User: An arginine on one of the target's strands is surrounded by nanobody side chains. What are these two proteins?

Reply: The target is a MarR family transcriptional regulator/GNAT acetyltransferase from Sandaracinus amylolyticus, possibly just one domain of it, and the binder is a single-domain antibody. All structures and binding outcomes here are computed, not measured.

User: Here are the sequences, numbered sequentially rather than by an antibody scheme.

Target: MTTSTTTVPTGERDALRLRASLQRVVRLSGALEPDRTACGLDLSPSHAHALMLLASAPERSLAPRDLAGALGLDKSSATRLVQRMTDAGHLEAARDAENARFVRLALTAKGARAARTVERASLERHARLVAAIPRRERARVLGAIEILAEAMAAVPPGGEG

Starting nanobody: DVQLVESGGGLVQAGGSLGLSCAASGTISSLYLMGWYRQAPGKQREMVATSTGSGNTTYADSAKGRFTISRDNAKNTVYLQMNSLKPEDTAVYYCNYLELYGLERIGDYWGQGTQVTVSS

Predicted complex (target, then binder):
Amino acid sequence: MTTSTTTVPTGERDALRLRASLQRVVRLSGALEPDRTACGLDLSPSHAHALMLLASAPERSLAPRDLAGALGLDKSSATRLVQRMTDAGHLEAARDAENARFVRLALTAKGARAARTVERASLERHARLVAAIPRRERARVLGAIEILAEAMAAVPPGGEG
Amino acid sequence: DVQLVESGGGLVQAGGSLGLSCAASGTISSLYLMGWYRQAPGKQREMVATSTGSGNTTYADSAKGRFTISRDNAKNTVYLQMNSLKPEDTAVYYCNYLELYGLERIGDYWGQGTQVTVSS
């Protein structure tokens, strides 16, 4: 192949616009996190997140390492979270159905009920956000977010400064 | 440490019933799992039934419909009621207590085992 003459477009205007828009969305996104006050439960954000994660998992359970990894918590933070969830009656130990040498962390019936409350509050908040988008723009906004998410997944995480 | 006291076991005719009991004592964790395992001669130890602290149960296929695990949380005791026993149920039955703290298994305790023999 002969020498490449391709130059990377600066795209600086689009890049600056994207960065500014994402930064604003991130700043505003606190209204989308599970709100323990709105759902009537006194739960930390990590506790509410763990409930929803476990509720969507097979058998409402995960191996301990998988739970910590999915939450992005270090070992000490995950340990404290598991203890708080256990003390609240939301979590218990169970054997893995296919390999009895392994243990999983599973929602109790009380934990599953709490997870449904958190999920309902989360869905209500997102429904209010959708309602705040002009009706004729909703499909476009949702489609654009999906396209952006796919683009972000395709770009390897770089050494950002 | 946790100590396990098993009771029950013995000889029973095919079609009969037998109840096993296992009480845990000592320093009891808030996050633990108890259950019953068995080992027949020449075979690997296998899970029979487990019970979570909230009473949810898991059974091996060979036990479903015939065996029932239950627990008394006030006594930290699990029971295994075995009905419609078959000669292939003959094994040493072991109580297990598995203890966790956070993400870590910190104790894995086994009873001495009790022989169950089902005669034809």
């Amino acid at each position: 192949m002969t020498t490449s003459t391709t130059t990377v477009p600066t795209g600086e205007r689009d890049a600056l616009r994207l960065r500014a828009s994402l930064q604003r969305v991130v700043r505003l996104s606190g209204a989308l996190e599970p709100d323990r006050t709105a759902c009537g439960l006194d739960l930390s954000p990590s506790h509410a997140h763990a409930l929803m994660l476990l509720a969507s998992a097979p058998e409402r359970s995960l191996a301990p390492r998988d739970l910590a990894g999915a939450l992005g918590l270090d070992k000490s933070s995950a340990t404290r979270l598991v203890q708080r969830m256990t003390d609240a009656g939301h979590l218990e130990a169970a054997r893995d159905a296919e390999n009895a040498r392994f243990v999983r962390l599973a929602l109790t019936a009380k934990g599953a009920r709490a997870a449904r409350t958190v999920e309902r509050a989360s869905l209500e908040r997102h429904a209010r956000l959708v309602a705040a988008i002009p009706r004729r723009e909703r499909a476009r906004v949702l489609g654009a977010i999906e396209i952006l998410a796919e683009a972000m997944a395709a770009v390897p995480p770089g050494g950002e400064g | 440490d946790v100590q396990l006291v098993e009771s029950g076991g013995g000889l029973v005719q095919a079609g009969g019933s037998l109840g096993l009991s296992c009480a845990a004592s000592g320093t009891i964790s808030s996050l633990y799992l108890m259950g019953w395992y068995r080992q027949a001669p020449g075979k690997q130890r296998e899970m029979v039934a487990t019970s979570t602290g909230s009473g949810n149960t898991t059974y091996a296929d060979s036990a479903k419909g015939r065996f029932t695990i239950s627990r008394d949380n006030a006594k930290n005791t699990v029971y295994l009621q075995m009905n419609s026993l078959k000669p292939e149920d003959t094994a040493v039955y072991y109580c297990n207590y598995l203890e966790l703290y956070g993400l870590e298994r910190i104790g894995d305790y086994w009873g001495q085992g009790t022989q169950v023999t089902v005669s034809s």

How do they meet?

Reply: That arginine, the target's Arg95, hydrogen-bonds to the binder's Tyr37 and Asn96. CDR1 and CDR2 lie along its strand, while CDR3 reaches a neighboring helix. Each step makes replacements in the running best binder and is compared with it.

User: What does Y101L do? This CDR3 tyrosine rests on the target's Thr79 and Gln83.

Reply: Predicted affinity falls. No reliable pose emerges, so the cause is uncertain, though leucine may suit this polar helix face poorly.

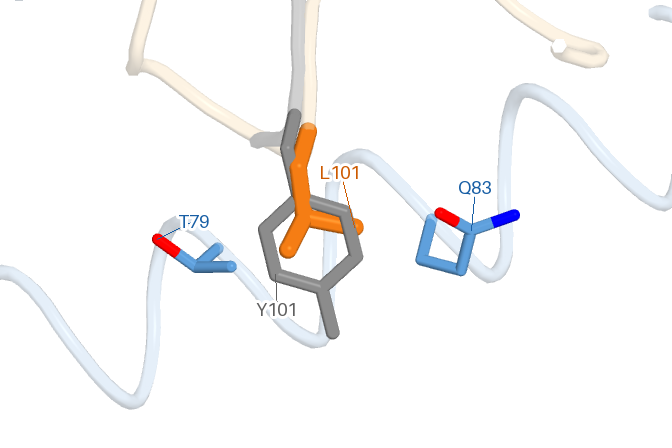
Y101L beside the target's Thr79 and Gln83, with the old side chain gray, the new one orange and target residues blue. Throughout, dashed lines are the polar contacts of just the one model drawn; the discussion ignores those that don't recur across predictions.

User: And L31M, T50S and L100F together? Leu31 in CDR1 touches the target's Thr86, Glu92 and Ala93, Thr50 in CDR2 its Arg95, and Leu100 in CDR3 its Val103.

Reply: The trio is predicted to diminish binding. The complex is too uncertain to read, and no single replacement can be blamed.

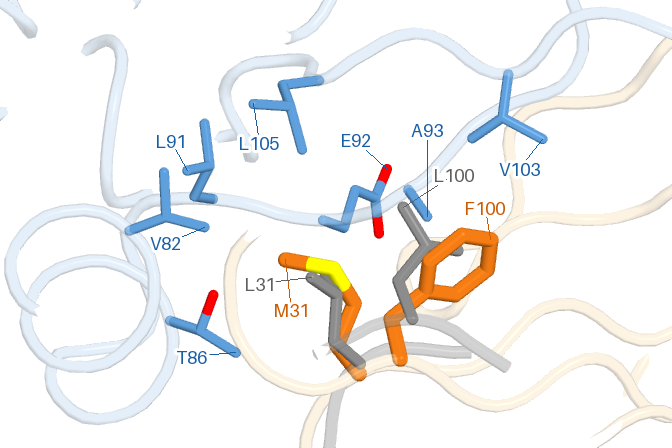
L31M and L100F near the target's Thr86, Glu92, Ala93 and Val103.

User: CDR3's Leu98 also leans on the target's Val103. What about L98W?

Reply: Predicted affinity falls, with no dependable pose. The bulky indole may not fit there.

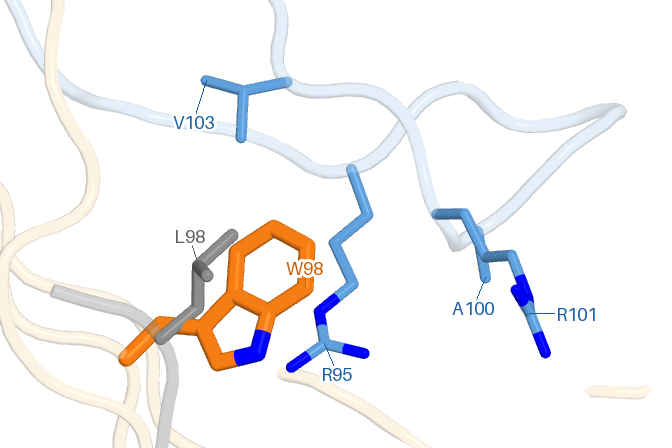
L98W with the target's Arg95 and Val103.

User: How does L103I fare? That CDR3 leucine sits against the target's Pro64 and Ala78.

Reply: It is predicted to boost binding and joins the running best. Isoleucine keeps those contacts and adds the target's Lys75. Branching nearer the backbone probably fits this largely nonpolar patch more snugly.

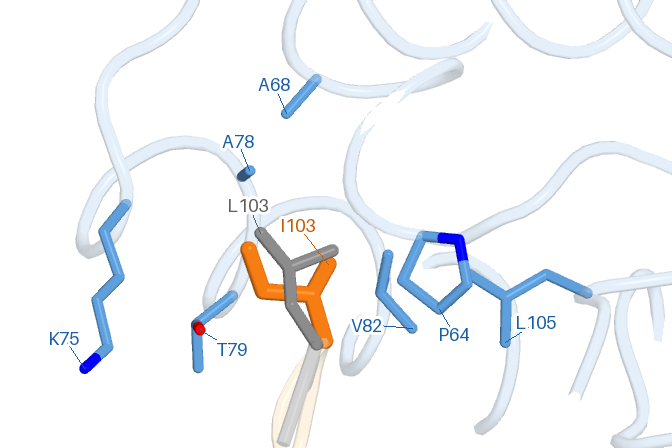
L103I among the target's Pro64, Lys75 and Ala78.

User: What of L100W, at the leucine touching the target's Val103?

Reply: Predicted affinity falls sharply, and the binder cannot be placed reliably. Crowding is plausible, and would also fit the earlier step containing phenylalanine here.

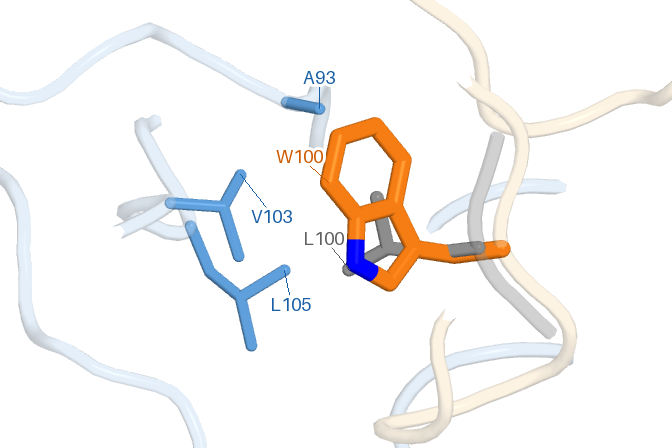
L100W near the target's Ala93, Val103 and Leu105.

User: Ser54 in CDR2 makes backbone and side-chain hydrogen bonds with the target's Glu92. What happens with S54Y?

Reply: It is predicted to diminish binding. The pose is unresolved, but tyrosine's hydroxyl probably lies too far out to stand in for serine's.

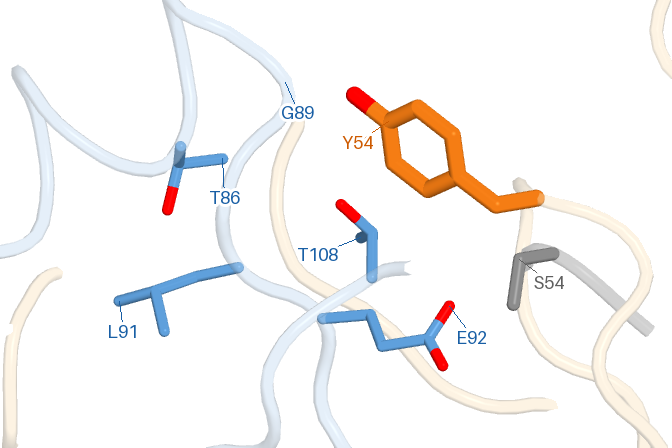
S54Y near the target's Glu92 and Thr108.

User: And I28L, L33I and L98G? In CDR1, Ile28 has no lasting contact, and Leu33 covers the target's Ala93, Ala94 and Arg95. Leu98 meets its Val103.

Reply: Together they make predicted affinity fall. Leu28 remains out of contact and Ile33 keeps the same partners, while Gly98 loses the target's Val103 and only grazes Arg95. That lost packing is a plausible cause, but this step does not isolate it.

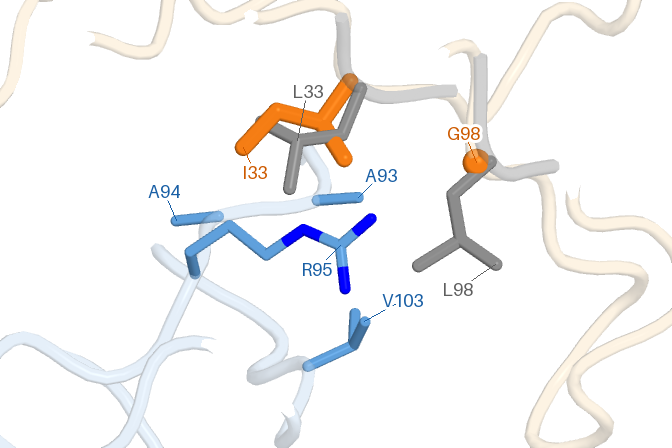
L33I and L98G with the target's Ala93, Ala94, Arg95 and Val103.

User: CDR2's Thr58 touches the target's Ala97. What does T58I do?

Reply: Predicted affinity rises, so Ile58 is carried forward. It retains that contact and also reaches the target's Arg95, probably because the larger hydrocarbon can lie against the arginine's nonpolar stem.

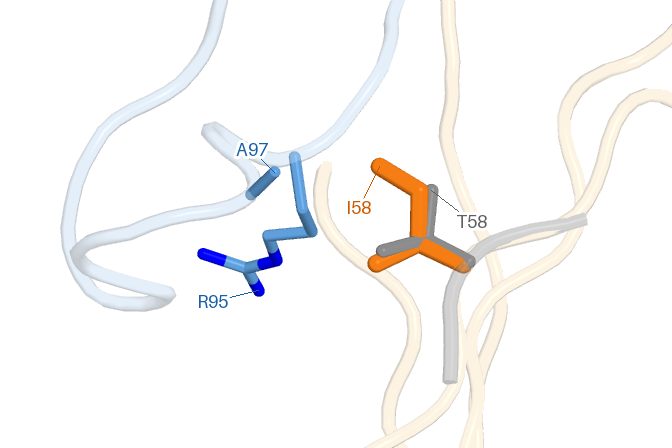
T58I beside the target's Arg95 and Ala97.

User: How about L100P, again opposite the target's Val103?

Reply: This is predicted to diminish binding greatly, leaving no trustworthy pose. Proline shortens the side chain and constrains the backbone. Given the aromatic variants too, the position seems to need leucine's particular shape.

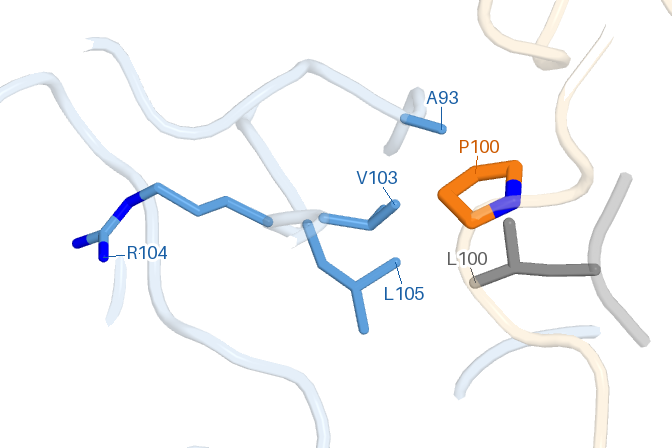
L100P laid onto the earlier design's pose, near the target's Val103 and Leu105.

User: What about T52D, S54K and I103D? CDR2's Thr52 and Ser54 hydrogen-bond to the target's Glu92, with Thr52 also touching Ala94. Ile103 contacts its Pro64, Lys75 and Ala78.

Reply: Predicted affinity falls steeply, with no clear pose. Asp52 could repel the target's glutamate, Lys54 lacks the hydroxyl, and Asp103 brings charge to a nonpolar patch. Their shares cannot be separated.

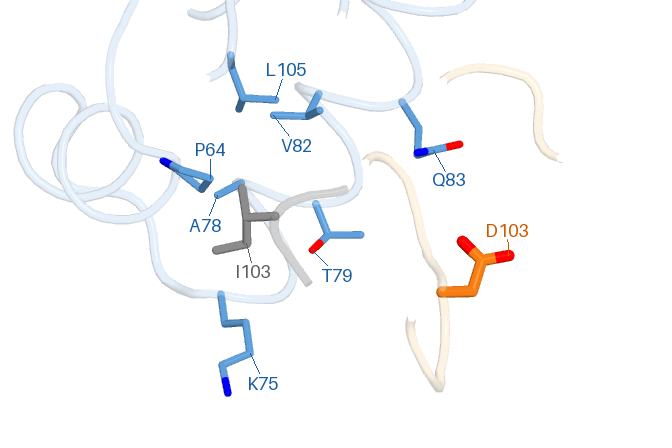
I103D laid onto the earlier design's pose, near the target's Pro64, Lys75 and Ala78.

User: And L98I, G102A and I103V, all in CDR3? Leu98 meets the target's Val103, Gly102 brushes its Thr79, Val82 and Gln83, and Ile103 covers its Pro64, Lys75 and Ala78.

Reply: The set is predicted to diminish binding substantially, and no convincing complex forms. Although each replacement is conservative, together they may distort a closely fitted loop.

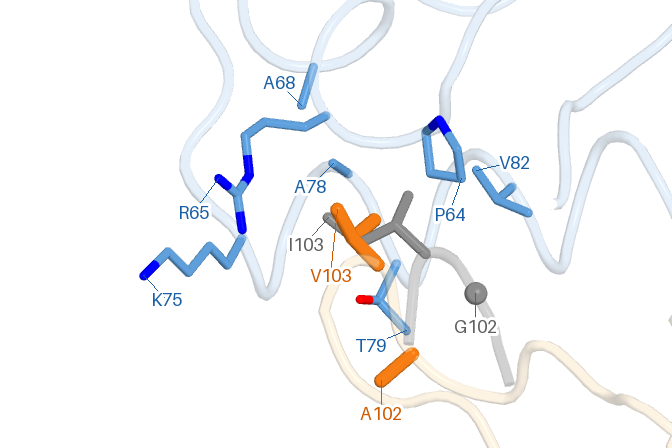
I103V and G102A near the target's Pro64, Ala78, Thr79 and Val82.

User: What does S54G do to the serine bonded to the target's Glu92?

Reply: Predicted affinity falls. The backbone hydrogen bond survives but the side-chain one is gone, suggesting that the hydroxyl itself contributes.

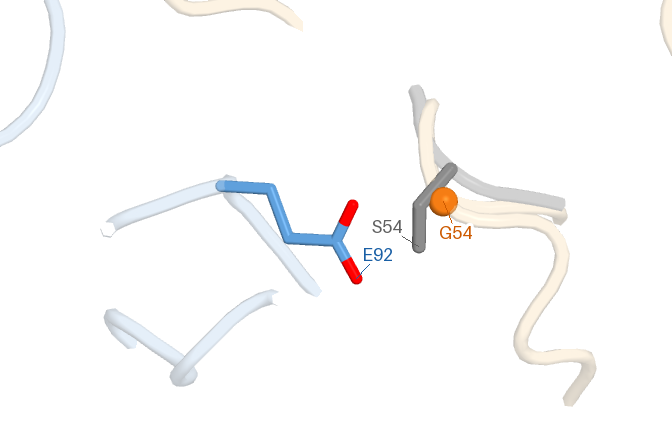
S54G opposite the target's Glu92.

User: Suppose S54G comes with Y32F and Y101E? Besides Ser54's bonds to the target's Glu92, CDR1's Tyr32 skims its Ala93, and Tyr101 rests on its Thr79 and Gln83.

Reply: Here too predicted affinity falls. Phe32 still skims the same alanine, Gly54 keeps only the backbone bond, and Glu101 scarcely reaches the target's Thr79. The binder's Ser30 gains a hydrogen bond to the target's Gln83. Since S54G is unfavorable alone, the other replacements need not be at fault.

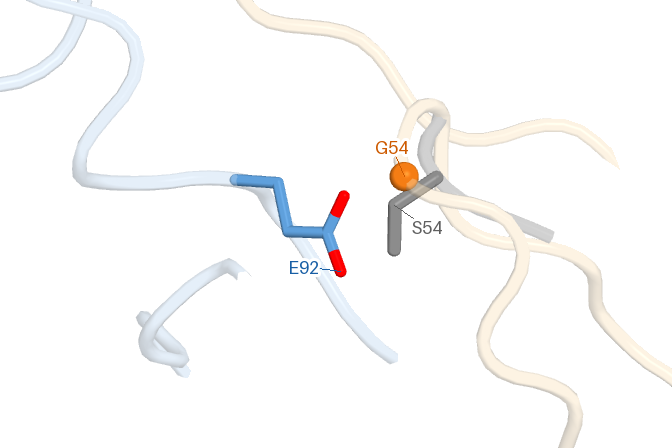
S54G, from the combined variant, with the target's Glu92.

User: And L33I alone, where leucine covers the target's Ala93, Ala94 and Arg95?

Reply: It is predicted to boost binding and enters the running best. Ile33 holds those contacts and adds the target's Val103, apparently fitting the strands better. Its earlier appearance alongside I28L and L98G probably masked that benefit.

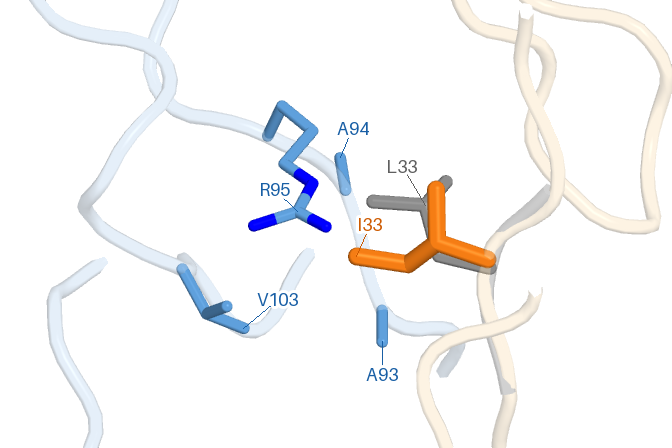
L33I against the target's Ala93, Ala94, Arg95 and Val103.

User: What about S54L, at the serine that hydrogen-bonds to the target's Glu92?

Reply: Predicted affinity falls a long way. Leucine lies against the target's Glu92 and Thr108, but both kinds of hydrogen bond vanish. Covering a carboxylate without offering it a donor is probably costly.

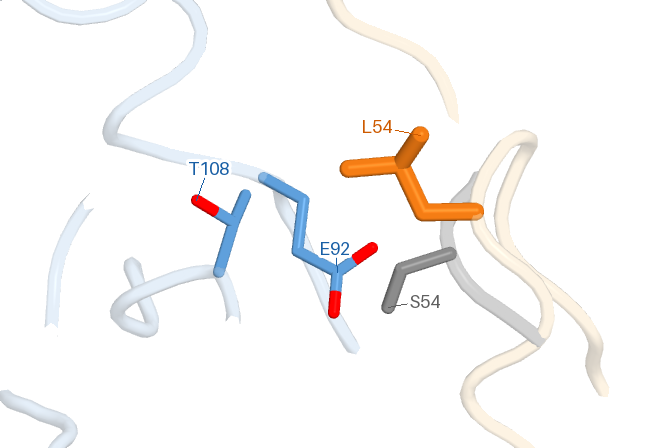
S54L with the target's Glu92 and Thr108.

User: How do S30K, G53R and Y101E fare? CDR1's Ser30 lightly touches the target's Gln83, Thr86 and Asp87, CDR2's Gly53 grazes its Glu92, and Tyr101 rests on its Thr79 and Gln83.

Reply: Predicted affinity rises, and all three are kept. Lys30 forms a salt bridge with the target's Asp87, and Arg53 makes a backbone hydrogen bond with its Glu92, while Glu101 has only glancing contact with Thr79. Positive charge near those acids may explain the gain, but none of these replacements is tested alone.

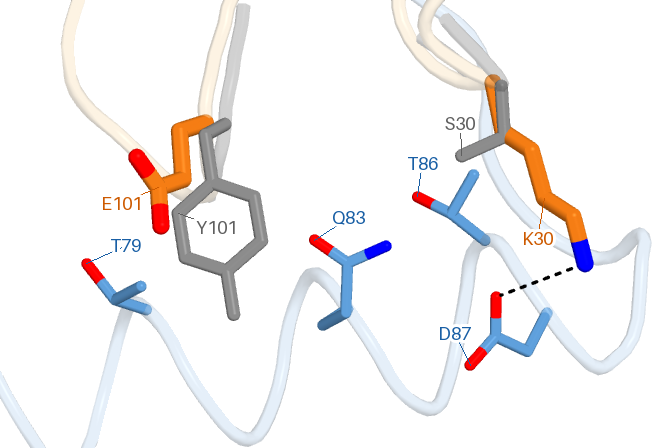
S30K and Y101E with the target's Thr79, Gln83, Thr86 and Asp87.

User: Which design is best overall?

Reply: The one carrying S30K, L33I, G53R, T58I, Y101E and L103I. Its predicted affinity is far above that of the starting nanobody, though the modelled interface is only moderately certain.

Final nanobody: DVQLVESGGGLVQAGGSLGLSCAASGTISKLYIMGWYRQAPGKQREMVATSTRSGNTIYADSAKGRFTISRDNAKNTVYLQMNSLKPEDTAVYYCNYLELEGIERIGDYWGQGTQVTVSS

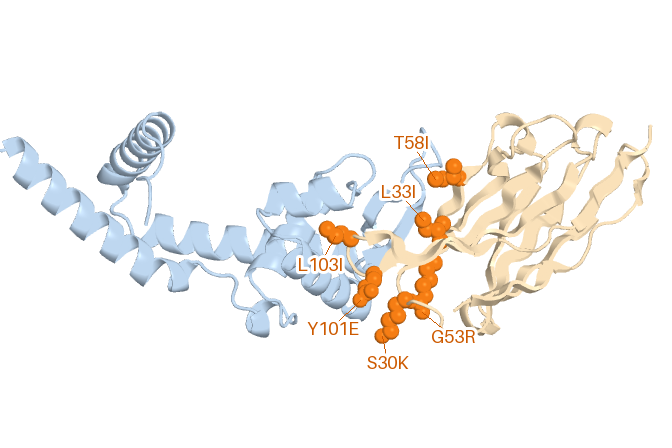
The whole final complex, with the target pale blue, the binder pale orange and side chains that differ from the start as orange spheres.

User: So what does this target want from a binder?

Reply: The predictions favor close nonpolar packing around the target's Arg95 and Val103, supplied by isoleucine at binder positions 33 and 58 and leucine at 98 and 100. The binder's Tyr37 and Asn96 hydrogen-bond to that arginine, though neither is varied. Isoleucine at binder position 103 suits the target's Pro64, Lys75 and Ala78 patch, where the binder's Glu104 adds a salt bridge to the lysine.

At the target's Glu92, they favor small hydroxyl side chains, clearly serine at binder position 54 and probably threonine at 52. Lysine at 30, facing the target's Asp87, and arginine at 53 have support only as part of a group. Binder position 101 is less settled: leucine is disfavored, yet glutamate is accepted in combination.

They argue against tryptophan at binder positions 98 and 100, proline at 100, and any replacement at 54 that leaves the target's Glu92 without serine's well-placed hydroxyl.